How does a protein grip a surface made largely of helices, whose backbone hydrogen bonds are mostly spoken for? It has to work with side chains, here a mixture of glutamates, basic residues and leucines, and with whatever backbone is left free in the adjoining loops. Each polar contact must also repay the cost of displacing water. The target posing this problem is the small ribosomal subunit protein uS15, and the binder is a nanobody.

Target sequence: MSITAERKQELITEYATKAGDTGSPEVQVAVLSERISNLTNHFKSHKKDNHSRRGLLKMVSQRRRLLDYLKEVNHSRYQVLIEKLGLRR

Starting nanobody: DVQLVESGGGLVQPGGSLRLSCAASGDVLIRYNMGWYRQAPGKQRELVATIYTNGNTKYADSVKGRFTISRDNAKNTVYLQMNSLRPEDTAVYYCNAARRRVGRPPENYWGQGTLVTVSS

Folding the sequences together gives this model.
Amino acid sequence: MSITAERKQELITEYATKAGDTGSPEVQVAVLSERISNLTNHFKSHKKDNHSRRGLLKMVSQRRRLLDYLKEVNHSRYQVLIEKLGLRR
Amino acid sequence: DVQLVESGGGLVQPGGSLRLSCAASGDVLIRYNMGWYRQAPGKQRELVATIYTNGNTKYADSVKGRFTISRDNAKNTVYLQMNSLRPEDTAVYYCNAARRRVGRPPENYWGQGTLVTVSS
């Protein structure tokens, strides 16, 4: 896995929208963003890993779908999230 | 520009209490996760408590139930209420502002520290 259970729990704590939130778009996007970043760094050293490249593309698509969903249902929450993650650029 | 200034350290007897303050510049508290770390002589700096921008908190096991991190966004100040102090809590306490944005290096800013001595 590209993320430890301990690190995942830290992200849940940081991005939870209410007590017990382990699955909101905010938490899911935060976890995906960490995994995408780790895997992208992997490719700087292992350019020929085609299996991992497919996994990266799937995660990027999944994150886009979650962000689009959040933007549609609650634009204010969407803006907070992308600013906090630095994705507006 | 991030500026952090700690205050409230001092000498206290075991079982006593202290309240540390960290005055932060501008809008730091709404942009950065805030934390308290401590470093005893000859030891590595260790996390004591974190308060995230959403208000959630995290504590080191060694301080749970004794220390409380809080903030007042209107005053741009983070606090550490330290109760039931023990000699092993003796350290320099540092305020930290941190954030981790996608595709960028982690950001960490530190104050100069405030000394807490717990001694009979």

Residues are numbered sequentially along each chain, without an antibody numbering scheme. Every structure and every effect described here is computed, and none is measured.

At the start, the binder's N33 in CDR1 hydrogen-bonds to target E14. CDR2 lies along target residues 10 to 16 and also reaches K84, while CDR3 touches target E34 and residues 85 to 87. Each variant is made from the best design so far, called the parent, and is compared with it.

If you try R100T/R104G in CDR3, what would you anticipate for binding?

Result: a large predicted decline. In the parent, R100 forms a salt bridge with target E34, though it sits near the like charge of target R7, and R104 hydrogen-bonds to the backbone of target G86. The variant removes both long, charged side chains and has no reliable placement on the target. We cannot tell which mutation matters more, and neither is kept.

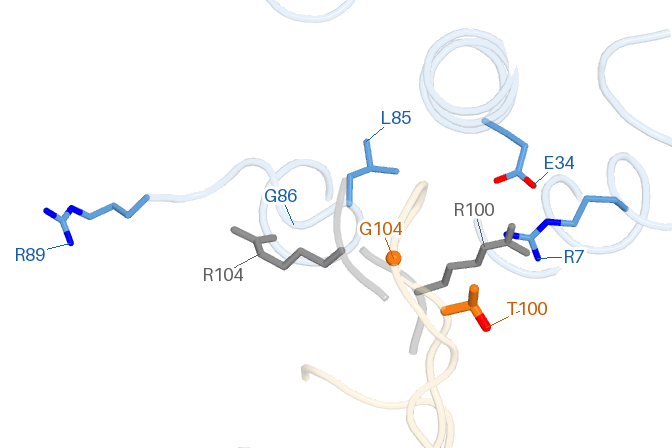
R100T/R104G near target R7, E34 and G86, with old side chains in gray, new ones in orange and target residues in blue. Each close-up shows one of several predicted models, with close polar atoms joined by dashes; the text counts only contacts that most of the models share.

Will the target be bound less tightly after R101T/R104K, also in CDR3?

Result: yes, less tightly, by prediction. R101 lies against target L85 and G86, and threonine has far less reach. Lysine keeps the charge at 104 but lacks arginine's flat array of hydrogen-bond donors. Either could matter, but the complex is too uncertain to show new contacts. The starting design remains the parent.

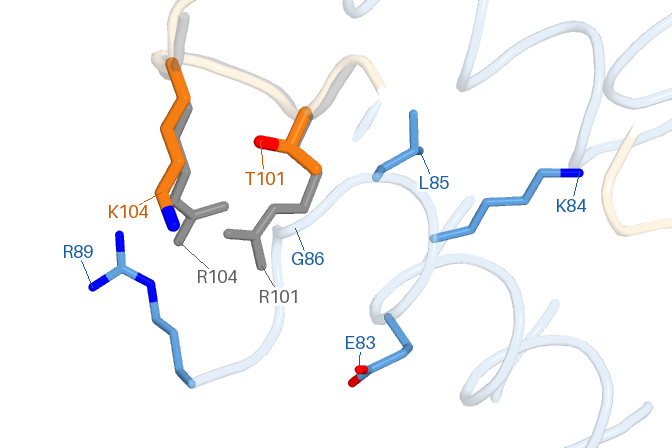
R101T/R104K near target L85, G86 and R89.

Could K58R/V102Y, spanning CDR2 and CDR3, cost the binder some of its grip?

Result: no, the modelled grip tightens. V102 touches target L85 and L87 and makes a backbone-to-backbone hydrogen bond with L85. Y102 keeps that bond, spreads over target S33, E34, S37 and L85, and hydrogen-bonds to E34. R58 rests on target E10 and T13, where lysine made a salt bridge with E10.

Nearby, R100 leaves target E34 and R7 for a hydrogen bond to S37, and R104 loses its bond to target G86. The tyrosine's broader footprint plausibly helps, although the two mutations share the credit. Both enter the parent.

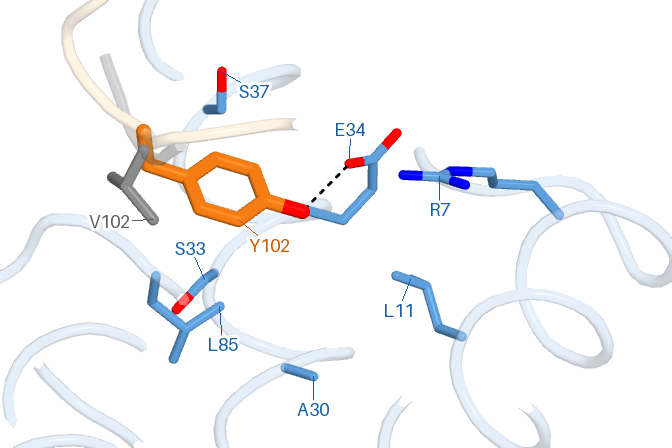
V102Y among target S33, E34, S37 and L85.

Would you expect Y52I/Y102I, in CDR2 and CDR3, to destabilise the complex?

Result: yes, the complex is predicted to be strongly destabilised. Y52 covers target T13 and E14, whereas I52 reaches only T13. I102 settles against target L11, Y15, A30, S33 and E34, without the tyrosine's hydrogen bonds. The binder shifts, losing the bonds from N33 and N54 to target E14 and from T53 to target K84. New nonpolar contact apparently cannot make up for this, and both tyrosines stay.

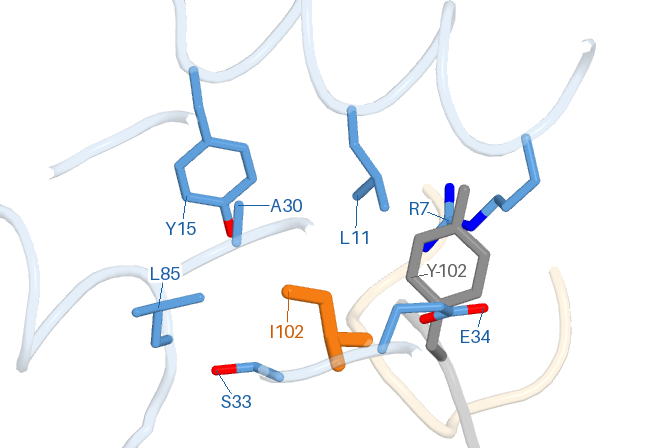
Y102I near target L11, Y15, A30 and E34, with the parent superposed on the variant's pose.

After R58E/Y102L, does binding to the target go down?

Result: yes, predicted binding falls steeply. No dependable binding mode emerges, so we must reason from the parent. Glutamate at 58 would put a negative charge beside target E10, and leucine at 102 has no hydroxyl to offer target E34. Both are plausible penalties, and the pair is dropped.

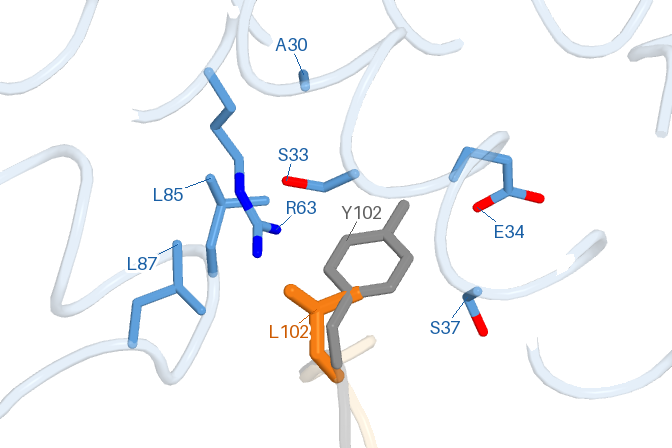
Y102L near target S33, E34, S37 and L85.

Would R101P/G103F, in CDR3, hurt how this binder sticks?

Result: no, it is predicted to help. G103 has no lasting contact, but F103 lies against target R63, L85, G86 and L87 and adds a second backbone hydrogen bond to L85. P101 keeps the arginine's contact with target L85, though not with G86. R99 gains a salt bridge to target E83 and R104 returns to target G86, while T53 loses its bond to target K84 and the Y102 ring leaves L85.

The phenylalanine probably buries a nonpolar patch, and adding proline while removing glycine may stiffen the loop. These contributions cannot be separated here. Both mutations are carried forward.

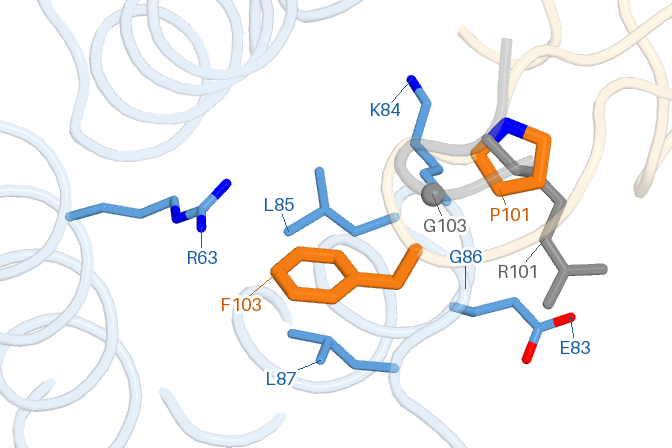
R101P/G103F beside target R63, L85, G86 and L87.

What would you anticipate from R104A, the next position along CDR3?

Result: an improvement in predicted binding. The arginine rests on target G86 and hydrogen-bonds to its backbone, while alanine only grazes L85 and G86. Elsewhere, R58 gains a salt bridge with target E10. The local contacts do not explain the gain, though removing a positive charge near target R88 and R89 might help. In this loop the arginine's hydrogen bond appears dispensable, and A104 joins the parent.

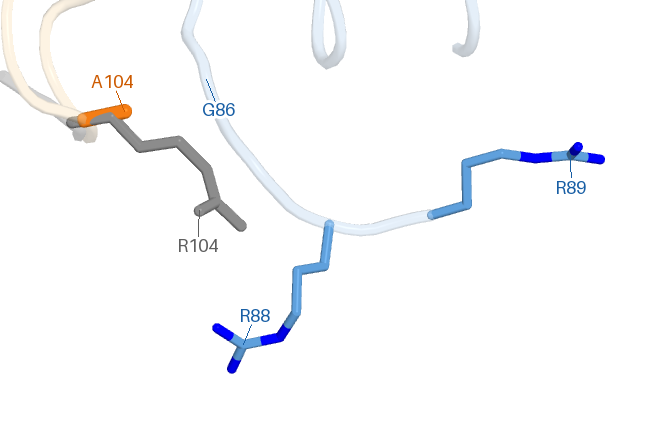
R104A near target G86, R88 and R89.

Will the target be held less tightly after Y52S in CDR2?

Result: yes, the predicted hold is far weaker. Serine retains a hydroxyl but cannot span target T13 and E14 as the ring does, and the binder no longer finds a well-defined position. This single mutation suggests that the ring's broad surface is what counts, in keeping with the earlier isoleucine variant. Y52 stays.

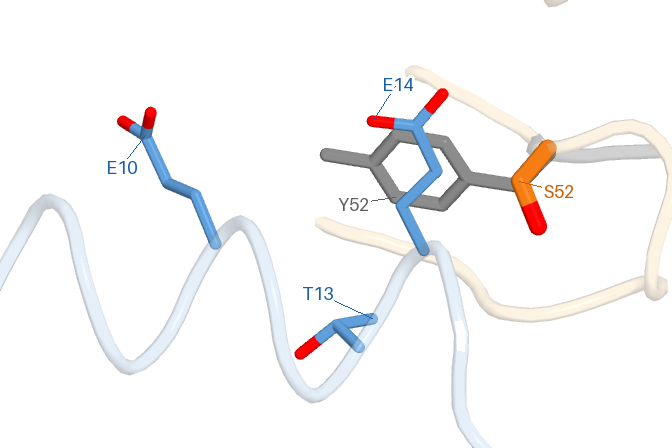
Y52S near target E10, T13 and E14, with the variant superposed on the parent's pose.

Could N54I, also in CDR2, loosen the binder's grip?

Result: yes, the computed grip loosens greatly. N54 hydrogen-bonds to the backbone of target T13, E14 and A16, where a helix gives way to a loop. Isoleucine's side chain can make no such bonds. The binder adopts a different orientation, with I54 against target S33, L85 and L87. The small amide seems to anchor CDR2, and it is retained.

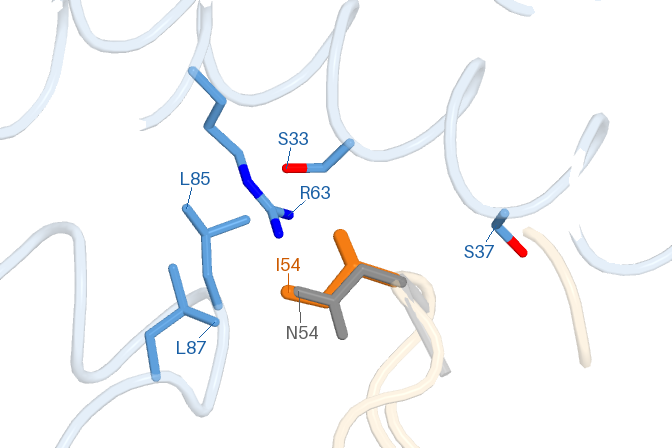
N54I near target S33, L85 and L87, with the parent superposed on the variant's pose.

Would you expect Y102V/F103N in CDR3 to make the complex less stable?

Result: yes, predicted stability drops sharply. V102 keeps the backbone bond to target L85 and touches L85 and L87, but gives up the tyrosine's contacts with target S33 and E34. N103 merely brushes target L87, losing the phenylalanine's packing and backbone bond. R99 and P101 also let go of target E83 and L85, respectively. Removing both rings seems to loosen the whole loop, so the parent stands.

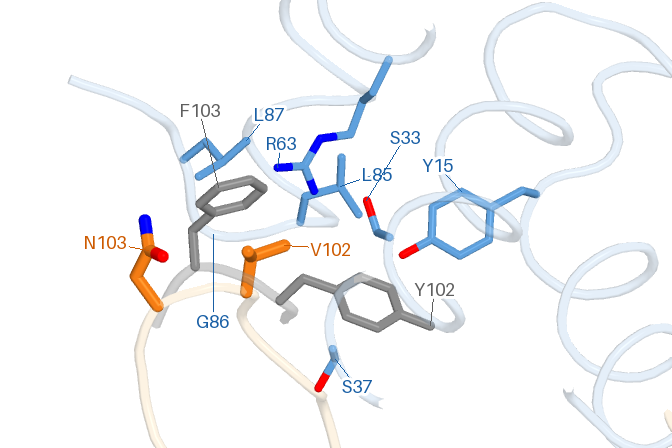
Y102V/F103N near target S33, R63, L85 and L87.

With Y102A alone, does binding go down?

Result: yes, it goes down a long way in the prediction. The backbone bond to target L85 survives, but the packing on target S33 and E34 and the hydrogen bond to E34 disappear. R58 also loses its salt bridge to target E10, and F103 its contact with target G86. This variant isolates position 102 and indicates that the tyrosine side chain itself matters. It is kept.

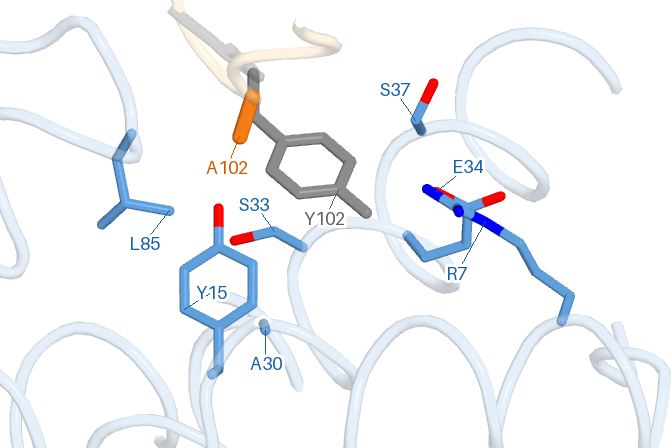
Y102A near target S33, E34 and L85.

Would T53G/Y102G, in CDR2 and CDR3, hurt the way the binder sticks?

Result: yes, it is predicted to hurt badly. T53 only skims target K84, while Y102 engages target S33, E34 and L85. With two glycines, no convincing complex forms in the model. Given the alanine result, losing the tyrosine could be enough, and added flexibility may compound it. Neither glycine is adopted.

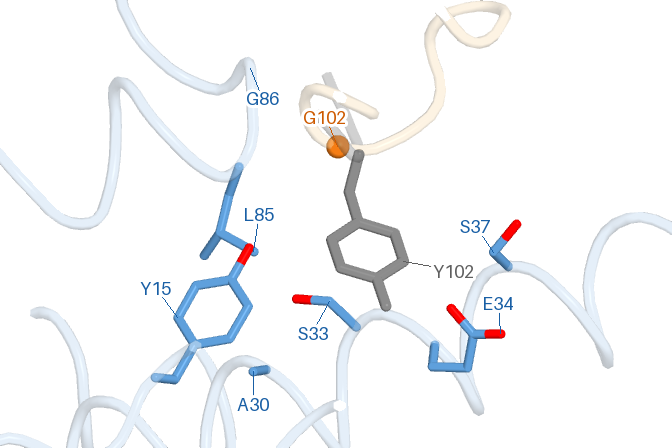
Y102G near target S33, E34, S37 and L85.

If you try F103W in CDR3, what outcome would you anticipate?

Result: a large decline in predicted binding. Tryptophan does not take over the phenylalanine's place on target R63 and residues 85 to 87. The binder sits differently, with W103 against target T17 and K18 and hydrogen-bonded to the T17 backbone. The double ring may be too large for the original site. F103 remains.

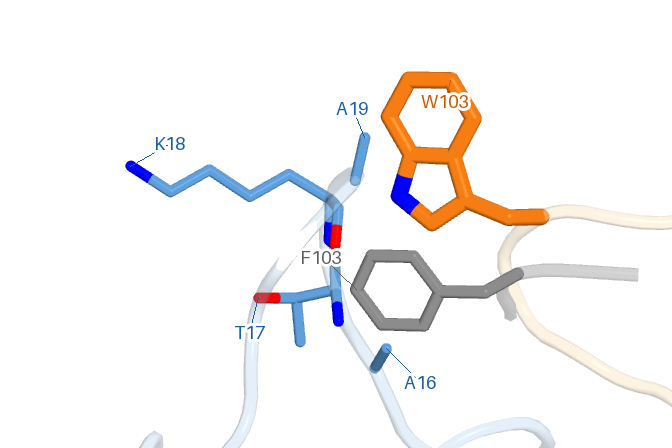
F103W near target T17 and K18, with the parent superposed on the variant's pose.

Will binding be less tight after N54W in CDR2?

Result: yes, much less tight, as computed. The asparagine's bonds to the backbone of target T13, E14 and A16 are lost. In a different binding mode, W54 touches target L11, Y15, A30, S33, E34, S37 and L85 and hydrogen-bonds to E34. As with isoleucine, extensive contact elsewhere seems a poor exchange for a precise polar fit. N54 stays.

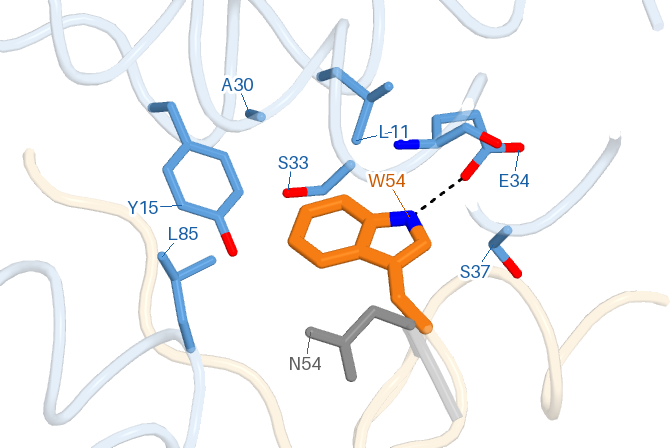
N54W near target L11, Y15, E34 and L85, with the parent superposed on the variant's pose.

Could T53H, in the same loop, cost the binder some grip?

Result: yes, a great deal of its predicted grip. Threonine has only a glancing contact with target K84, and histidine has no persistent one. The salt bridge between R58 and target E10 also goes. These modest changes hardly explain so large an effect; perhaps threonine helps shape CDR2. The mutation is discarded.

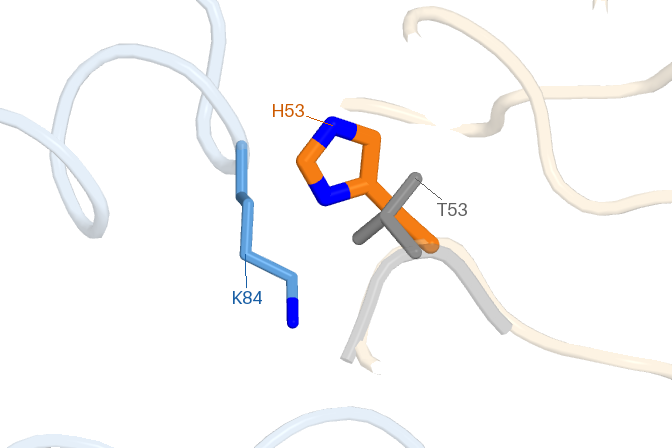
T53H beside target K84.

Would you expect P101M in CDR3 to destabilise the complex?

Result: yes, the model points to a much less stable complex. Proline rests on target L85. Methionine is nonpolar too, yet the variant's position on the target is unresolved. Proline's restraint on the backbone may matter for presenting the two rings that follow it. P101 is retained.

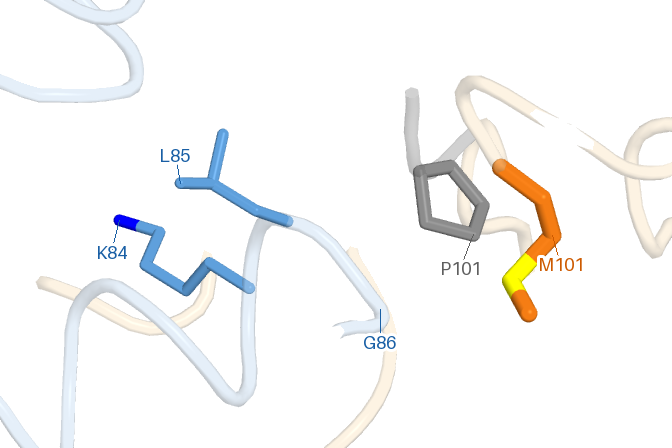
P101M near target K84, L85 and G86, with the variant superposed on the parent's pose.

After N56Y/P101I, in CDR2 and CDR3, does binding go down?

Result: yes, predicted binding is far lower. N56 touches target T13 and hydrogen-bonds to its backbone. Y56 instead lies on target A16, K18 and A19, bonding to the A19 backbone. I101 touches target G86 in place of L85, and R58 loses its salt bridge to target E10. Both positions trade partners, so the loss cannot be assigned to either, and the parent is unchanged.

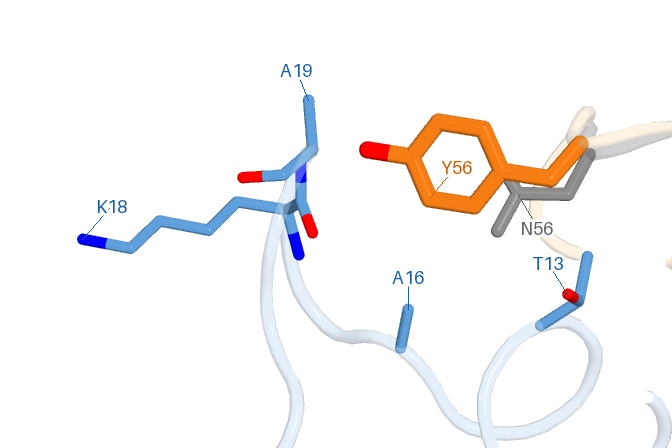
N56Y near target T13, A16, K18 and A19.

The best design overall carries K58R/R101P/V102Y/G103F/R104A. It is predicted to bind far better than the starting nanobody, with a confidently modelled interface.

Final sequence: DVQLVESGGGLVQPGGSLRLSCAASGDVLIRYNMGWYRQAPGKQRELVATIYTNGNTRYADSVKGRFTISRDNAKNTVYLQMNSLRPEDTAVYYCNAARRPYFAPPENYWGQGTLVTVSS

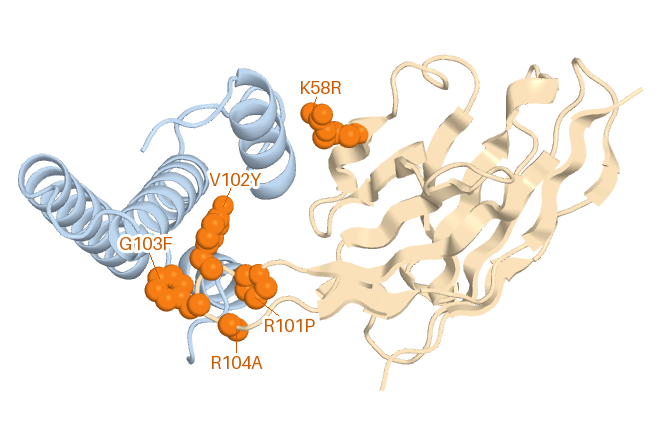
The whole final complex, with the target in pale blue, the binder in pale orange and the side chains that differ from the start as orange spheres.

So what does this target want from a binder? The predictions favor two cooperating patches. Along target residues 10 to 16, they favor a broad ring at binder position 52 and a small amide at 54 that bonds to the target's backbone. N33 on target E14, N56 on target T13 and R58 on target E10 complete this patch, though none is tested alone. Threonine is preferred to histidine at 53, despite its slight contact.

In CDR3, the predictions favor proline at 101, tyrosine at 102 to cover target S33 and bond to E34, and phenylalanine at 103 to cover target R63 and residues 85 to 87. Both aromatic residues also make backbone bonds to target L85, while R99 bonds to the backbone of target E83. At 104, alanine does better than arginine. The predictions argue against shrinking the tyrosines, enlarging F103 to tryptophan, replacing the proline, putting a bulky hydrophobic residue at 54 and, more tentatively, placing an acid opposite target E10.